# Nanobody mutations against a Trichuris cystatin domain-containing protein

The target was a cystatin domain-containing protein from Trichuris.

Target sequence: MEMLQIIIPILICLPACSDGRIMSMDENSMRLWEMQASNDAAFKLSALMNSSTALKMTKFVNATRNEKFEVMYKFFAQPTVCDDYSDLLTVHVMNNKLCPLDPAKPQIRCRVGCTPSTDIYLAVCKDPTTKRITFRYP

Starting nanobody, numbered sequentially rather than by an antibody scheme: QVQLQESGGGLVQAGGSLRLSCAASGTAFSTYAMGWYRQAPGKERELVAGITRGGITAYADSVKSRFTISRDNAKNTVYLQMNSLKPEDTAVYYCAAGNYYRRGREYWGQGTQVTVSS

The predicted pose of the binder on its target:
């Protein structure tokens, strides 16, 4: 039963996902997946940016892949009102009743590079009002 | 330190129901947010449902109203009740525990196959 289990566990944080190879999904399915992955990247950005509240993606721009199985996500993000996000998952943050956006805080534009295991290795965000650029490396 | 074991997967006809269980061994189960993820053939893994330490639940839109996540901290178990199953729910379902955004350690189960036939 374990013949292919090398894929499952750990799995699979591995190259099989988001790799540079041509994926077999149709374009609509691929775009939906990229938007879901960007929501996860935006939430993970919260800690990396030292945000006092959870960040949420407000607008997906695009995603690009390279042959090293890395994906660069471009999106806009904005803080929510959820200040104790250590106990939350992305699905909680995406719930607008649980974690509404904080209208007093500006959107930021981010480029976020992720490994195939979806760990952020690079984030570059720009505040469009102040033009300030923030670079974060974990 | 935490080991997770899923059970309850199997073959079911469209419209049917399944209940997945994820038993945790080790200490500190009550200190983790718990999630159910799935990965269908040819697709990337997606978060399906999450539950906080205090029991606050949230769901992906694709399963909202059909799936229910719950946890029993006394039994160190998290559940996923899946109703009104559709063929597109076919996937390997994984249980996970962790504090993902702090880059804390994630703990994953081996997965359980759910197959929904039309």
């Amino acid at each position: 039963m374990e013949m292919l289990q090398i894929i499952i566990p750990i799995l699979i944080c591995l190259p099989a996902c988001s790799d540079g190879r041509i994926m077999s999904m149709d374009e609509n399915s691929m775009r939906l997946w990229e938007m879901q992955a960007s929501n996860d990247a935006a939430f993970k950005l919260s800690a990396l940016m030292n945000s006092s509240t959870a960040l949420k993606m407000t607008k997906f721009v695009n995603a690009t892949r390279n042959e090293k199985f890395e994906v660069m996500y471009k999106f806009f993000a904005q803080p929510t009102v959820c200040d104790d996000y250590s106990d939350l998952l992305t699905v909680h943050v995406m719930n607008n009743k649980l974690c509404p956006l904080d209208p007093a805080k500006p959107q930021i534009r981010c480029r976020v590079g992720c490994t195939p295991s979806t760990d952020i290795y690079l984030a570059v965000c720009k505040d469009p009002t102040t033009k300030r650029i923030t670079f974060r490396y974990p | 330190q935490v080991q997770l074991q899923e059970s309850g997967g199997g073959l079911v006809q469209a419209g049917g129901s399944l209940r997945l269980s994820c038993a945790a061994s080790g200490t500190a189960f009550s200190t983790y947010a718990m999630g159910w993820y799935r990965q269908a053939p040819g697709k990337e893994r997606e978060l399906v449902a999450g539950i906080t330490r205090g029991g606050i639940t949230a769901y992906a839109d694709s399963v909202k109203s059909r799936f229910t996540i719950s946890r029993d901290n006394a039994k160190n178990t998290v559940y996923l009740q899946m109703n009104s199953l559709k063929p597109e729910d076919t996937a390997v379902y994984y249980c996970a525990a962790g504090n993902y955004y702090r880059r804390g350690r994630e703990y994953w189960g081996q997965g359980t196959q759910v197959t929904v036939s039309s």

All structures and changes in binding described here were predicted, not measured.

## CDR1 and CDR2 near target L89 and H92

The first design carried M34Y in CDR1, where the methionine had only grazed target L89. The mutation was computed to be unfavorable, and the starting nanobody remained the incumbent. The variant had no reliably modelled binding mode. This position usually points into a nanobody's core, so a tyrosine ring may have disturbed the support beneath the loop.

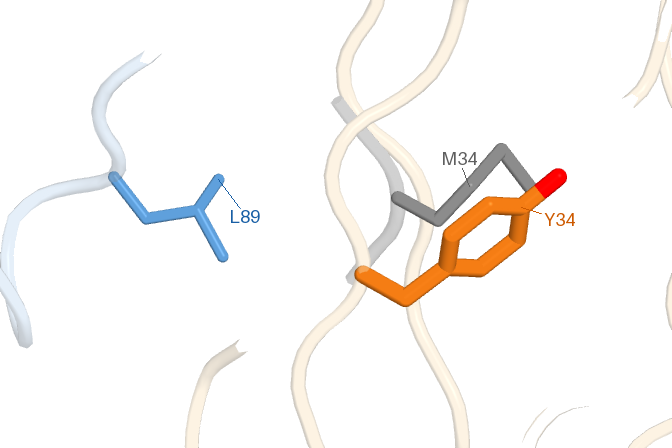
M34Y near target L89, with the old side chain in gray, the new one in orange and target residues in blue. These views use one predicted model apiece and draw its polar contacts as dashes; the text goes by what most predictions agree on, which may be fewer bonds.

G50D replaced a CDR2 glycine whose backbone hydrogen-bonded to target H92. It was expected to reduce affinity and was dropped. The complex could not be modelled with confidence, perhaps because this close approach left little room for a side chain.

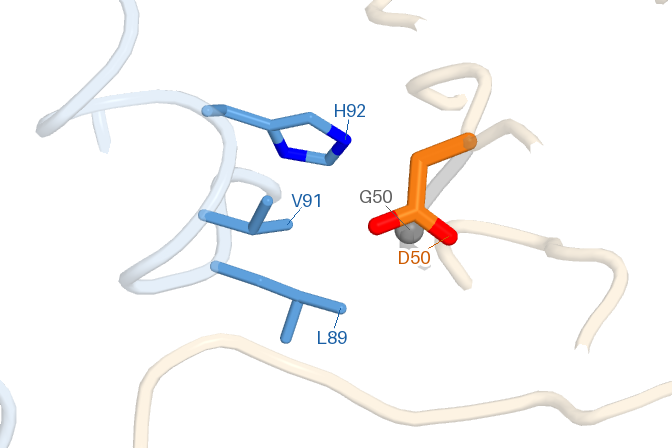
G50D with target L89, V91 and H92.

M34I returned to the methionine at the edge of target L89. This design was computed to be strongly favorable and became the incumbent. Isoleucine touched L89 just as lightly, but the nanobody shifted, and its neighboring A33 gained packing and a backbone hydrogen bond with target D87. The benefit was probably indirect: a compact, branched residue may have positioned CDR1 better than flexible methionine or bulky tyrosine.

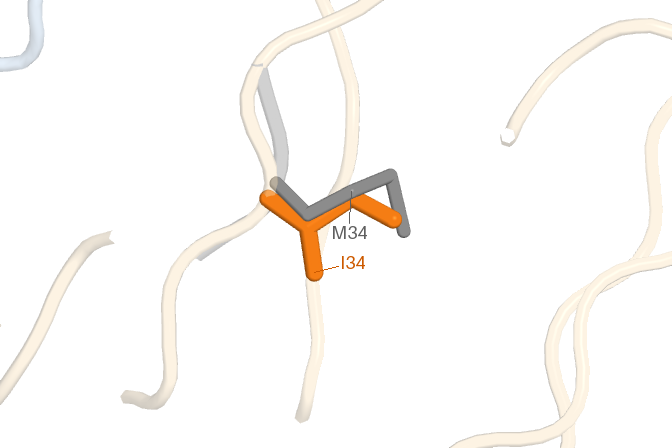
M34I, with no target residue near enough to be drawn.

## CDR3 beside target K44

G104L added a side chain at a CDR3 position that had no consistent contact with the target. Expected affinity was essentially unchanged, so M34I alone carried forward. The leucine brushed target K44, while binder Y100 gained contact with target L89 and binder Y101 with target Y85. These peripheral additions apparently contributed little.

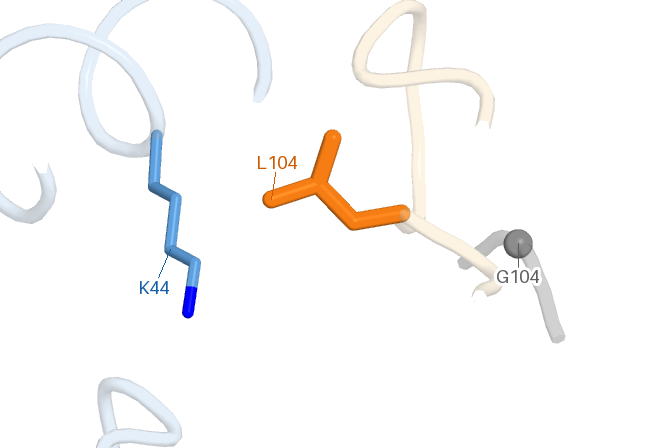
G104L with target K44.

## CDR2 along target H92

T52L changed a threonine that rested against target D87 and H92. The mutation was computed to be unfavorable and was not kept. Leucine contacted target L88 and H92 in a shifted complex, and binder A33 lost its packing and hydrogen bond with D87. In the framework, K43 replaced E44 against target W33, while E44 met target A37 and formed a salt bridge with target R65. The larger, nonpolar residue may have pushed the binder away from D87, a loss the new framework contacts did not appear to offset.

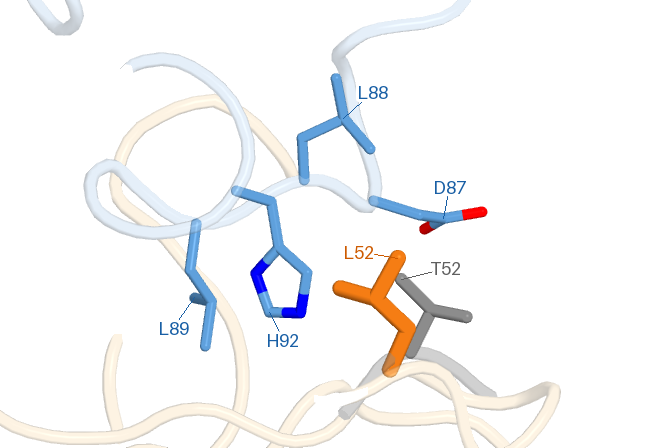
T52L with target D87, L88, L89 and H92.

I51F altered an isoleucine in marginal contact with target L89 and H92. It was expected to reduce affinity sharply, and the incumbent stood. No dependable placement on the target emerged. Position 51 typically faces inward, so the ring may have distorted the strand that presents CDR2.

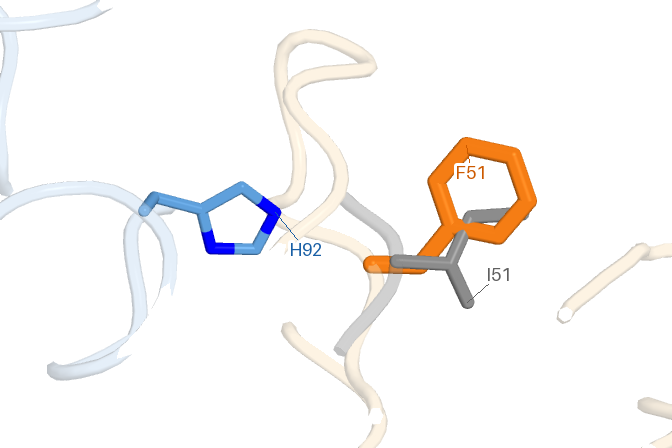
I51F laid onto the earlier design's pose, with target H92.

T57A shortened a threonine that lightly touched target H92 and L98. Computed to be favorable, it joined M34I in the incumbent. Alanine kept the same faint contacts while the binder repositioned. Binder Y100 moved from target K44 to L89, binder Y101 gained target Y85, and the backbone hydrogen bond from binder A33 to target D87 disappeared. This exchange did not clearly explain the gain.

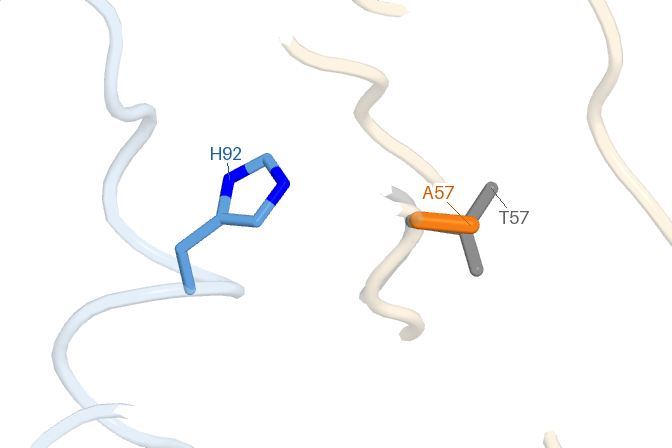
T57A with target H92.

## CDR1 and CDR3 around target D87

Y100L replaced the CDR3 tyrosine now lying against target L89. The design was computed to be neutral and was set aside. Leucine maintained that contact, and binder A33 recovered its hydrogen bond to target D87. The aromatic ring seemed dispensable, and that hydrogen bond was evidently not enough to improve the prediction.

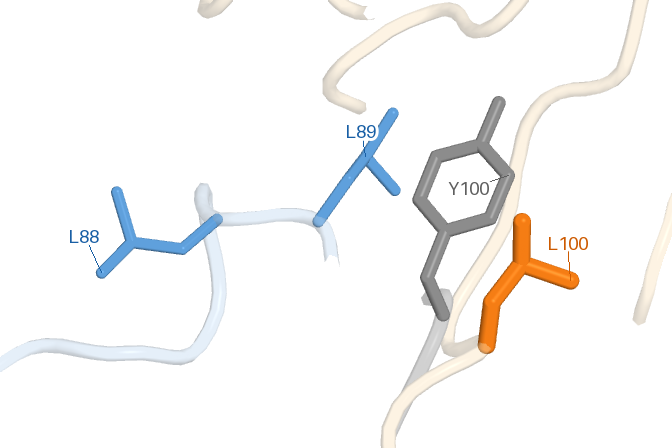
Y100L with target L88 and L89.

A33P changed the CDR1 alanine, which by then only skimmed target D87 and L89. It was expected to enhance affinity, making M34I/T57A/A33P the incumbent. Proline settled against D87 as the complex shifted. Binder R53 gained a salt bridge to target D84, binder N99 gained hydrogen bonds to the backbone of target Y85 and S86, and binder Y100 left target L89. Because proline restricts backbone motion, it may have held CDR1 in a shape that let the neighboring loops engage this acidic stretch.

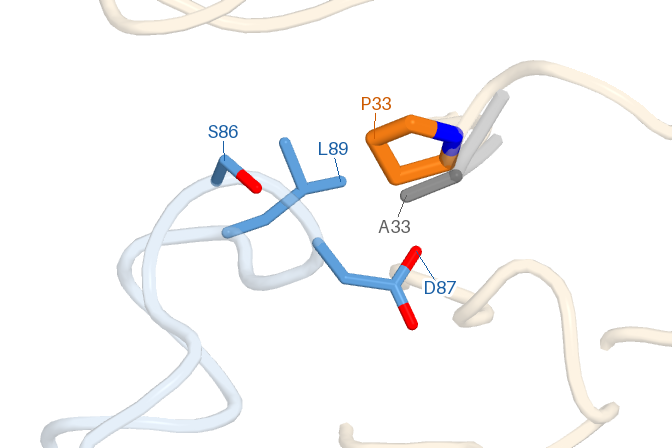
A33P with target S86, D87 and L89.

N99R replaced a CDR3 asparagine that contacted target S86 and hydrogen-bonded to the backbone of target Y85, S86 and L88. No appreciable change in affinity was expected, and asparagine stayed. Arginine gave up those bonds and only grazed S86. The shifted binder also lost its R53 salt bridge to target D84, its G50 hydrogen bond to target H92 and its L47 contact with target T90. New packing may have compensated, with binder P33 against target L89 and binder Y100 against target F43 and L89.

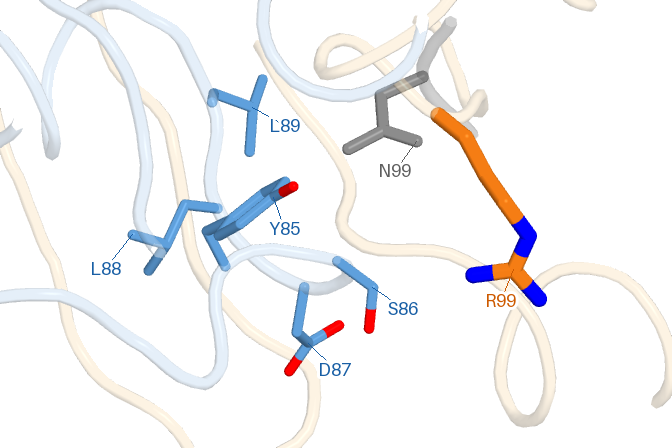
N99R with target Y85, S86, D87, L88 and L89.

## CDR2 and CDR3 from target V91 to K44

A58F enlarged a CDR2 alanine nestled against target V91 and H92. The result was computed to be strongly unfavorable, and the incumbent was retained. The variant yielded no trustworthy model of the complex. A methyl group probably filled the available space, leaving none for a phenyl ring.

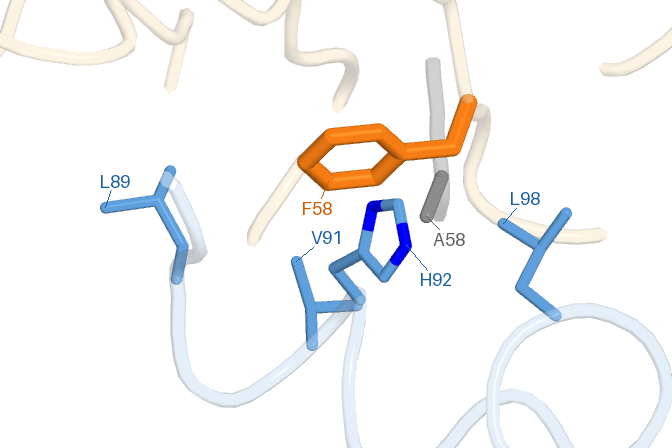
A58F with target L89, V91, H92 and L98.

G54K introduced a positive charge at a CDR2 glycine on the fringe of target D87. Its effect was computed to be negligible, so it was not adopted. Lysine remained in slight contact and formed no salt bridge. It probably stayed mostly in solvent, where a nearby opposite charge offers little.

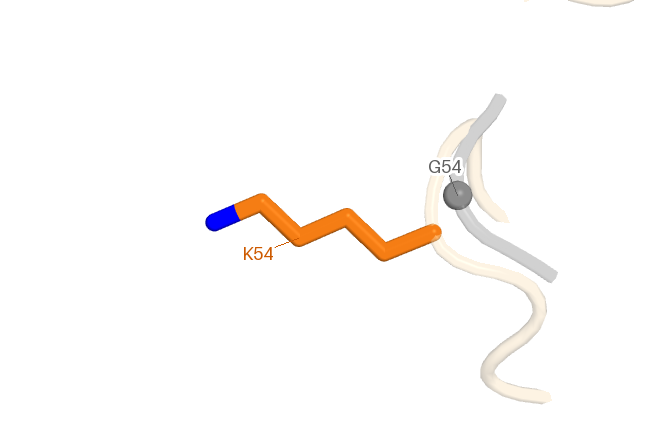
G54K, with no target residue near enough to be drawn.

Y100S removed the CDR3 ring, which in this incumbent lay against target K44. Affinity was expected to stay about level, and tyrosine was kept. Serine made only glancing contact with K44. Together with the earlier leucine result, this suggested that position 100 contributed little through its side chain.

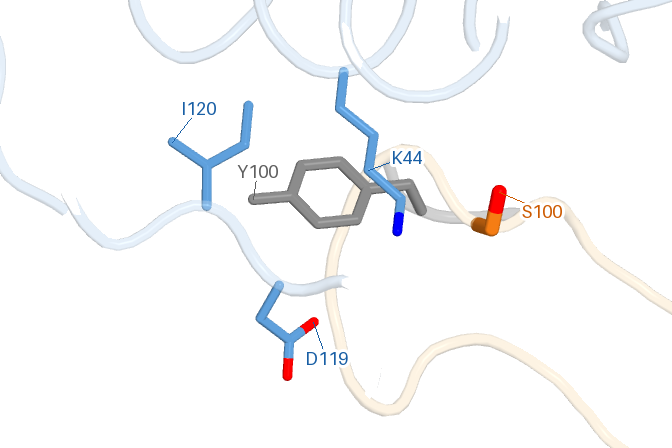
Y100S with target K44, D119 and I120.

Y101M changed a CDR3 tyrosine that contacted target F43, K44, A47 and Y85 and hydrogen-bonded to the backbone of F43 and K44. This design was also computed to be neutral, leaving the incumbent in place. Methionine lost the hydrogen bonds but still lay against F43 and K44. Partial coverage of the patch seemed sufficient.

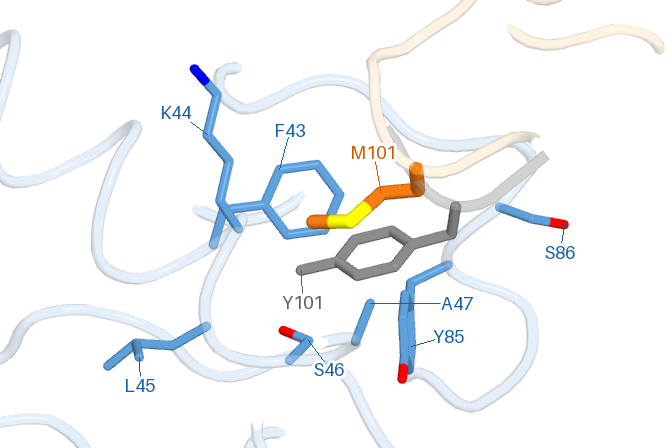
Y101M with target F43, K44, L45, S46, A47, Y85 and S86.

Y101Q put an amide in place of the same tyrosine, between target F43, K44, A47 and Y85. It was expected to leave affinity much the same and was not carried forward. Glutamine hydrogen-bonded to the backbone of F43 and A47 and contacted K44, A47 and Y85. Binder P33 gained target L89, while binder N99 lost its hydrogen bonds to the target backbone. The patch appeared to accept long side chains of either polar or nonpolar character.

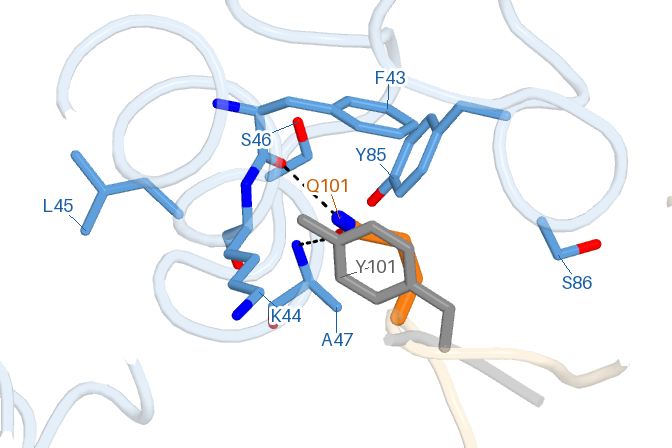
Y101Q with target F43, K44, L45, S46, A47, Y85 and S86.

G50L revisited the CDR2 glycine whose backbone bonded to target H92. A large reduction in affinity was expected, and glycine was retained. As with aspartate, no credible bound arrangement was found. Since both a charged and a nonpolar replacement fared poorly, lack of space or a need for glycine's backbone flexibility was a likelier cause than charge.

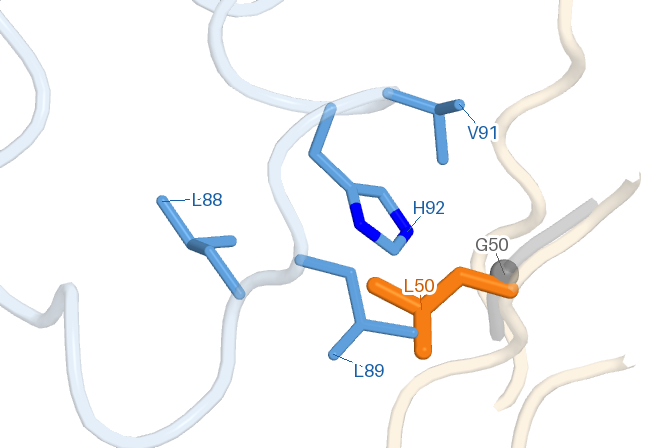
G50L laid onto the earlier design's pose, with target L88, L89, V91 and H92.

## The whole interface

The best design was A33P/M34I/T57A. It was expected to have much higher affinity than the starting nanobody, and its interface was modelled with confidence.

Final sequence: QVQLQESGGGLVQAGGSLRLSCAASGTAFSTYPIGWYRQAPGKERELVAGITRGGIAAYADSVKSRFTISRDNAKNTVYLQMNSLKPEDTAVYYCAAGNYYRRGREYWGQGTQVTVSS

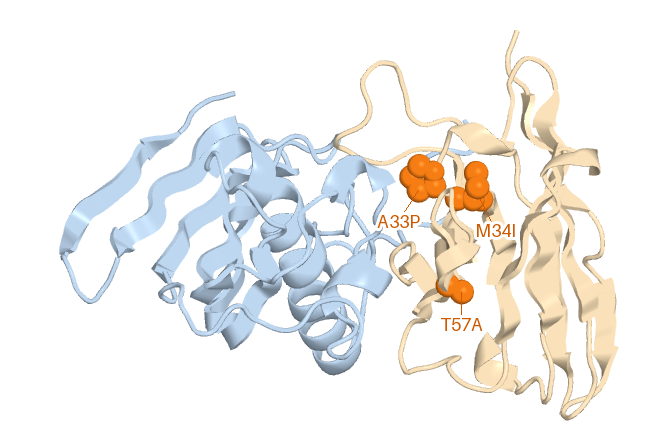
The final complex, with the target in pale blue, the binder in pale orange and side chains that differ from the start as orange spheres.

The predictions favored a close fit along the target stretch from D84 to H92. Binder G50 and I56 made backbone hydrogen bonds to H92, A58 lay against V91 and H92, and T52 sat between D87 and H92. Glycine at 50, threonine at 52 and alanine at 58 were each preferred to the larger replacements tried. Binder R53 supplied a positive charge for target D84 and D87, while framework L47 covered target L89, T90 and V91 and framework E44 met target C17 and W33. These roles for R53, L47, E44 and I56 were not tested by mutation.

The computed gains came from compact residues with little direct contact: proline at 33, isoleucine at 34 and alanine at 57. CDR3 was more permissive, with the mutations at 99, 100, 101 and 104 all computed to be neutral despite changes in their contacts. The predictions argued against aromatic rings at 34, 51 and 58, leucine at 52 and added side chains at 50, all of which probably crowded either the nanobody's core or its approach to the target.